Biochemist: The target is an L,D-transpeptidase catalytic domain-containing protein from Tetrasphaera japonica.

Target sequence: MWKKSANTVLLVRDGRLVRAMPTSDLDWKTPVGTYHVTDKIRQDAAYDQGHWWTLNHFVVYGPIPGHTAIGFHEDPVRNGNVYIQPLHTIGSDAYHSHGCERLTPADAKAVWAFAKVGTEVRVR

Starting minibinder, 86 residues: GLSLEDMRAFLEALAKAFKKADEKAEKKGKNKEYNSNDYILVSGIEDAEDFFELVEEILENLKEVNPEIYEEYKKELEEFKEEVSQ

Backbone model:
């Protein structure tokens, strides 16, 4: 009946739900807890699947076990237009990251605009 | 059952309800600050119960902002729960 792994990111400002966004991340969840944004990196790089990928609008709130930096970013892209997963699959169980919350470019930019160093990130 | 599209539609409606409540309060000159800091919430939704728990948590914030709109959306949530259970 229910498809597994419908992950969601919510932006809450002064108690009000501002935006709800689908996300693709790890098959297992980041440990439940309260985190805080520690860094914002406009463009970072990561090696995966034999390629270097660009991580745009990276909002960092980890570490978590096994990862020194975890956070929200755009669907990783290489050569300007080759996404690591098709954009329409963001939010489905078809693709998994190594811990970060992959978002569409529009949603990642919304998180970037919302977040500042110290912004609370709740994982449930 | 409950689809991802249904969940997203409900959450979008809820975000609009918060905006509507704020616009109404602003017109009356009653902008309330309540005891919540800004935050980002990451939630896995494995079944309908997870979704309902998430929505209920967020709706409690609306209760403090605008009780009338809270009651409206609480009723919509309960109707939604009933539809899913059928």
């Amino acid at each position: 009946m229910w498809k597994k792994s419908a992950n969601t990111v919510l932006l809450v400002r002064d108690g009000r739900l501002v935006r709800a966004m689908p996300t693709s991340d790890l098959d297992w969840k980041t440990p439940v807890g309260t985190y805080h944004v520690t860094d914002k990196i406009r463009q970072d790089a990561a090696y995966d699947q034999g390629h270097w990928w660009t991580l745009n609008h990276f909002v960092v709130y980890g570490p978590i076990p096994g990862h020194t930096a975890i956070g929200f970013h755009e669907d990783p892209v290489r050569n300007g237009n080759v996404y690591i997963q098709p954009l329409h699959t963001i939010g489905s169980d078809a693709y998994h990251s190594h811990g970060c919350e992959r978002l569409t470019p529009a949603d990642a930019k919304a998180v970037w605009a919302f977040a500042k160093v110290g912004t609370e990130v709740r994982v449930r | 059952g409950l689809s991802l599209e249904d969940m997203r539609a409900f959450l979008e409606a809820l975000a609009k309800a918060f905006k509507k409540a704020d616009e109404k309060a602003e017109k009356k000159g009653k902008n309330k600050e309540y005891n919540s800091n800004d935050y980002i919430l990451v939630s896995g939704i494995e079944d309908a119960e997870d979704f309902f728990e998430l929505v209920e948590e967020i709706l409690e914030n609306l209760k403090e902002v605008n009780p009338e709109i809270y009651e409206e959306y609480k009723k919509e949530l309960e109707e939604f729960k009933e539809e899913v259970s059928q």

Where does the binder sit?

Structural biologist: Its strand pairs with two target strands, around T8 to V12 and E120 to R124, while two helices cover the neighbouring surface, including target R16 and L17. All structures and binding outcomes here are computed, not measured.

Biochemist: The first candidate is G44H. Keep or toss, binding-wise?

Structural biologist: Either; predicted binding is about the same. G44, on the binder's strand, only grazes the target. Histidine rests against target N7, D27 and R124 and hydrogen-bonds to D25 and the R124 backbone, with no evident benefit. The starting design remains the template, the best so far, on which each candidate is built.

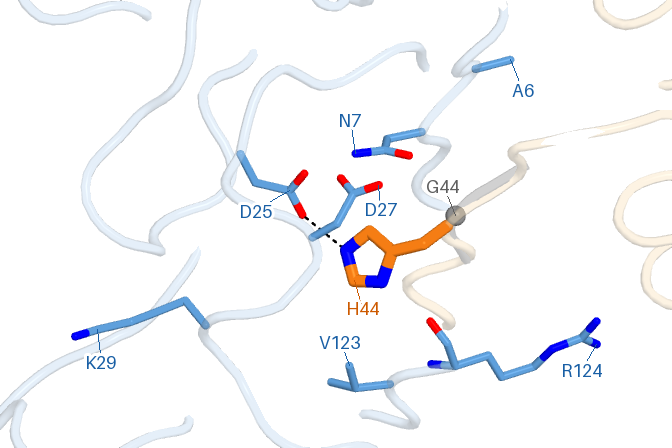
G44H near target N7, D25, D27 and R124, with the old side chain gray, the new one orange and target residues blue. Only one of the repeated predictions is pictured each time, with dashes for its possible hydrogen bonds; some don't hold up in repeat predictions, and the text doesn't count them.

Biochemist: Good or bad for binding: R8Q?

Structural biologist: Neither, by prediction. In the binder's first helix, R8 lies against target P22, whereas glutamine hydrogen-bonds to the backbone of target A20. One contact may compensate for the other.

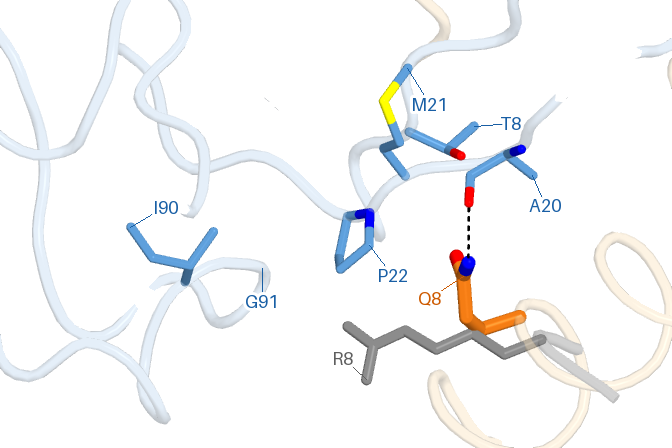
R8Q beside target A20, M21 and P22.

Biochemist: Does binding survive I40W intact?

Structural biologist: No, it is predicted to weaken. The binder's I40 nestles among target L11, F72, F114, T119 and V121, and its backbone pairs with E120 and R122. Tryptophan makes only glancing contacts and loses that pairing, so its rings are probably too bulky for this hydrophobic pocket.

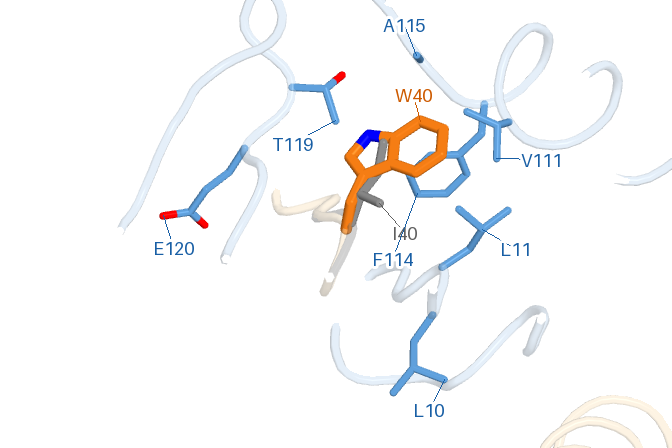
I40W with target L11, F114, T119 and E120.

Biochemist: Is binding preserved in the A15N/I40N candidate?

Structural biologist: No, predicted binding falls sharply, and the binder cannot be placed reliably. In the template, A15 on the first helix touches target L17, and I40 fills the pocket. Burying polar asparagine could be costly at either spot, but their effects can't be separated.

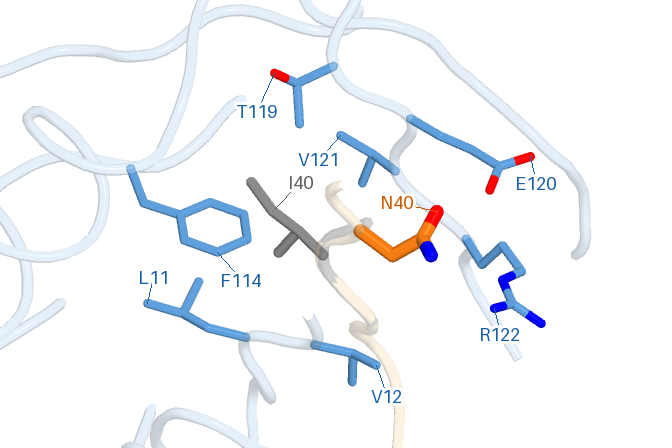
I40N with target L11, F114, T119 and V121.

Biochemist: Would you call F18Y/I45V a stronger or weaker binder?

Structural biologist: Weaker, as modelled. Tyrosine keeps the contacts that F18, on the first helix, makes with target R16 and L17. On the binder's strand, I45 skims target S5, N7 and T8, while valine gains a backbone hydrogen bond to N7. These contacts don't explain the loss.

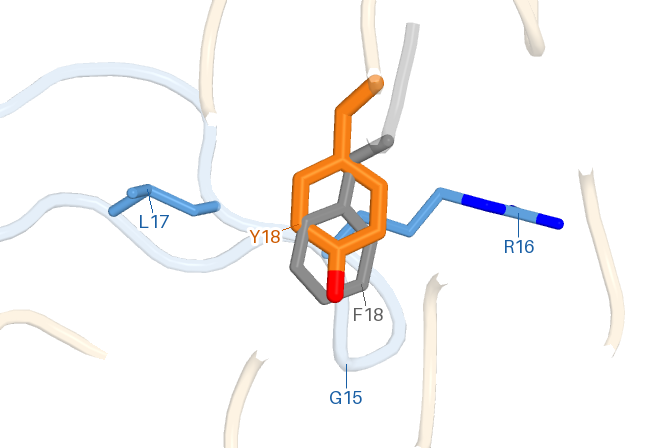
F18Y beside target G15, R16 and L17.

Biochemist: L11S/L41Y: keep or toss?

Structural biologist: Toss; computed binding worsens. Serine keeps the first helix's contact with target A20 and adds a hydrogen bond to its backbone. On the strand, tyrosine retains target L10 and R122 but loses R124. Binder A15 and N61 also lose hold of target L17 and G15, so the pair may shift the helices.

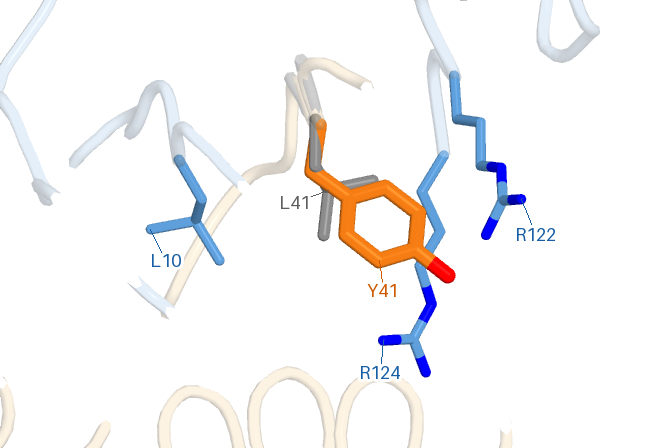
L41Y among target L10, R122 and R124.

Biochemist: Is G44W good or bad for binding?

Structural biologist: Bad, in the prediction. Tryptophan leans on target N7, D25 and K29, where glycine offers almost nothing. Since histidine is tolerated, this polar patch may simply be a poor match for a larger, greasier ring system.

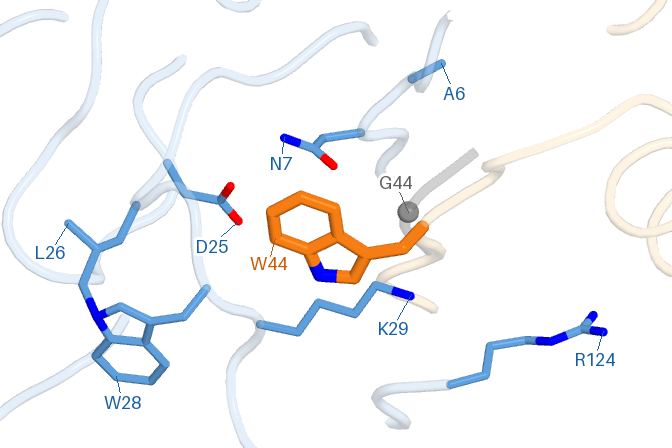
G44W near target N7, D25 and K29.

Biochemist: Does binding come through V65I intact?

Structural biologist: Yes, and it is predicted to improve, so this becomes the template. Both side chains, on the binder's second helix, meet target R16. Isoleucine's extra carbon may fit better along the arginine's aliphatic stem. Binder Y34 also gains a backbone hydrogen bond to target D14.

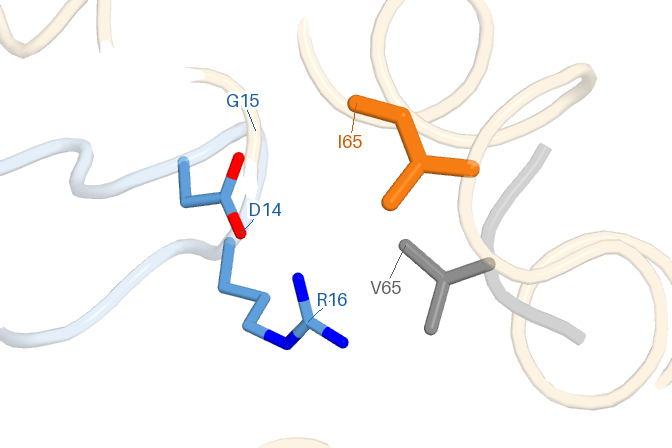
V65I beside target D14, G15 and R16.

Biochemist: Is binding preserved with Y39Q/N61A?

Structural biologist: No, it's greatly reduced in the prediction. On the binder's strand, Y39 lies across target V12, E120 and R122. Glutamine keeps the backbone pairing and hydrogen-bonds to E120, but gives up the packing against V12 and R122. Alanine, on the second helix, scarcely reaches target G15, which N61 contacts. Either loss could matter.

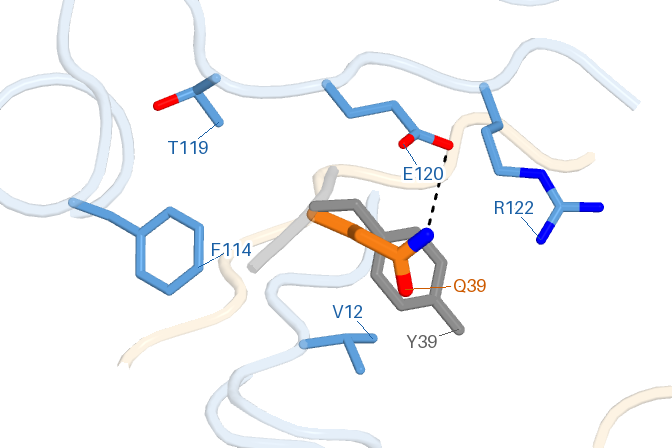
Y39Q with target V12, E120 and R122.

Biochemist: Would D22S/L41Y make a stronger or weaker binder?

Structural biologist: Weaker, by prediction. Serine on the first helix still touches target R16 but cannot form aspartate's salt bridge. Tyrosine keeps leucine's partners, yet binder E57 loses its salt bridge to target R124. Both candidates containing L41Y fare worse, though neither isolates it.

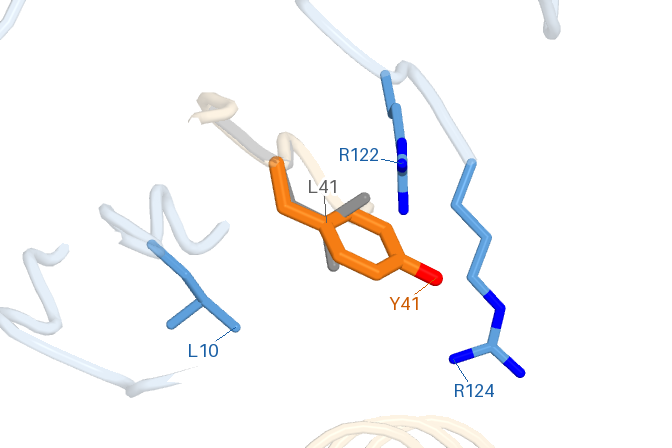
L41Y alongside target L10, R122 and R124.

Biochemist: Keep or toss E33R?

Structural biologist: Either; modelled binding is essentially unaffected, and the template stays. In the binder's loop, E33 just brushes target D14, while arginine makes a backbone hydrogen bond to target R16. Charge seems to matter little at this position.

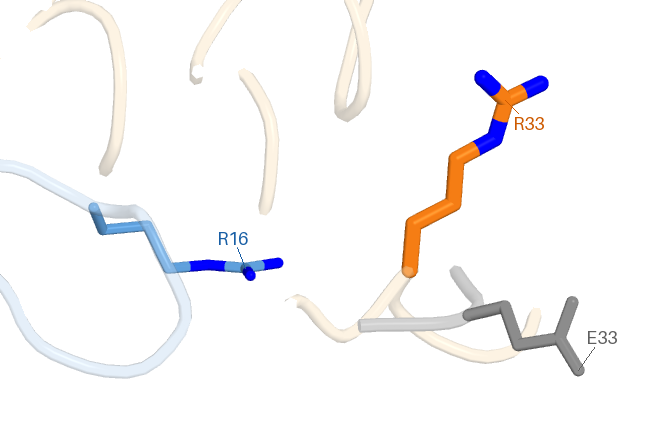
E33R near target R16, with the old binder laid onto the new pose.

Biochemist: Good or bad for binding: N35R/S43A?

Structural biologist: Good; predicted binding improves, and both substitutions join the template. In the loop, N35 has a backbone hydrogen bond to target D14, whereas arginine finds no lasting partner. On the strand, alanine keeps serine's backbone pairing with target T8 but drops its contact with R124. The benefit may be indirect: binder S36 and I45 now meet target D14 and A6, and binder Y34 moves its backbone hydrogen bond to target R16. Neither substitution can take sole credit.

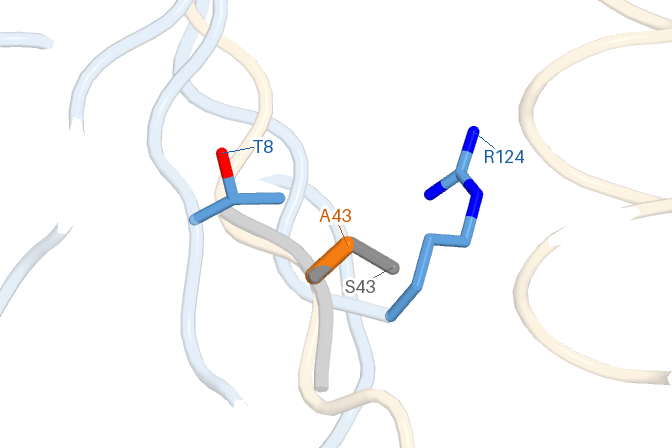
S43A with target T8 and R124.

Biochemist: Does binding survive S36R?

Structural biologist: Yes, it is expected to stay about level, so the template stands. The loop serine touches target D14. Arginine adds a backbone hydrogen bond there and reaches target G15, but brings its positive charge near target R16, perhaps cancelling the gain.

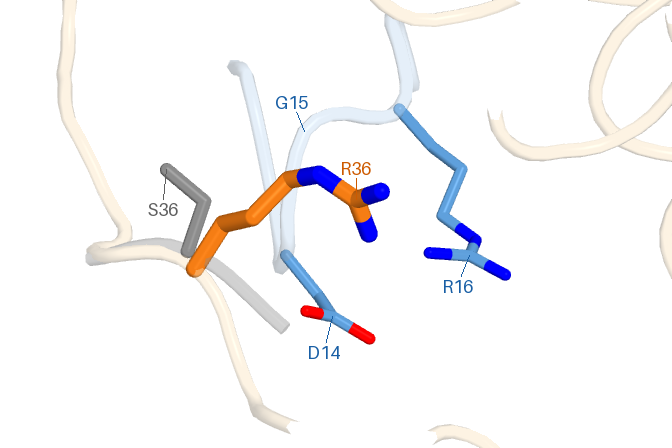
S36R beside target D14, G15 and R16.

Biochemist: Is binding preserved in the D38H candidate?

Structural biologist: No, computed binding drops steeply. D38, just before the binder's strand, sits against target R13 and F114 and hydrogen-bonds to the backbone of target D14. Histidine retains only F114, and the loop's contacts rearrange. The small carboxylate probably anchors this loop and suits the positive R13, despite the acidic D14 nearby.

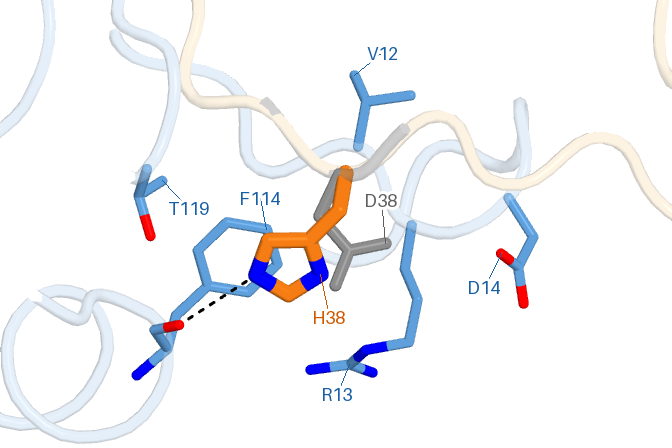
D38H with target R13, D14 and F114.

Biochemist: With G44D, would you call the binder stronger or weaker?

Structural biologist: Neither; it is predicted to be comparable. Aspartate replaces glycine's faint contacts with a salt bridge to target K29, which may only repay the cost of taking water away from the charges. The template keeps glycine.

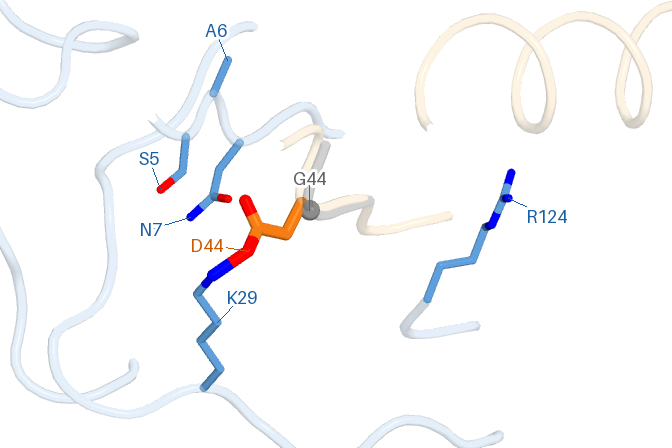
G44D near target N7, K29 and R124.

Biochemist: Y39F/I65D: keep or toss?

Structural biologist: Toss; predicted binding is far worse. Phenylalanine preserves tyrosine's contacts with target V12, E120 and R122. Aspartate loses isoleucine's packing against target R16 and forms no stable salt bridge, despite the opposite charge. That points toward I65D, though the missing tyrosine hydroxyl could contribute.

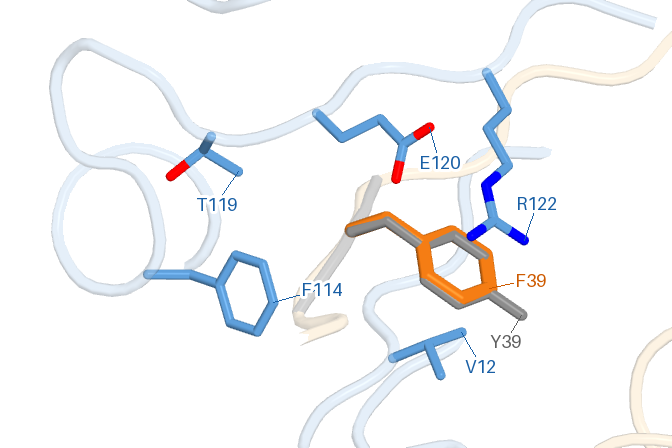
Y39F with target V12, E120 and R122.

Biochemist: Which design comes out best overall?

Structural biologist: The one carrying N35R/S43A/V65I. It is predicted to bind better than the start, and its interface is modelled with confidence.

Its sequence: GLSLEDMRAFLEALAKAFKKADEKAEKKGKNKEYRSNDYILVAGIEDAEDFFELVEEILENLKEINPEIYEEYKKELEEFKEEVSQ

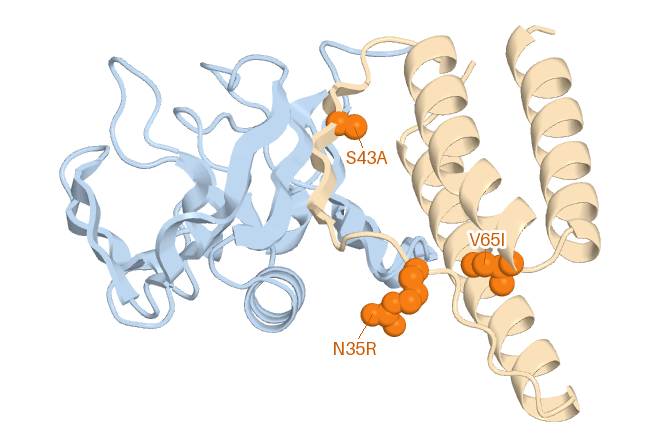
The whole final complex, with the target pale blue, the binder pale orange and the side chains of N35R/S43A/V65I as orange spheres.

Biochemist: So what does this target want from a binder?

Structural biologist: The predictions favor a strand, binder residues 39 to 43, whose backbone pairs with the target on both sides. At binder position 40 they favor a medium-sized hydrophobic side chain, isoleucine, in the pocket around target L11, F72 and F114, and at 38 an aspartate beside target R13. Single substitutions support both, as they do isoleucine over valine at 65, against target R16.

The evidence is less direct for the binder's aromatic ring at 39, leucines at 11 and 41, acidic residue at 22, and R35 with A43, because those positions change only in pairs. Binder V42 packs against target F72 and V123 but is never varied. Binder positions 8, 33 and 36 tolerate the polar replacements tried, and 44 accepts histidine or aspartate, all without a clear gain, so an extra contact alone is no reason to expect tighter binding.

The predictions argue against tryptophan at 40 or 44 and histidine at 38, and, more tentatively, against polar side chains in place of the hydrophobic ones at 40 and 65.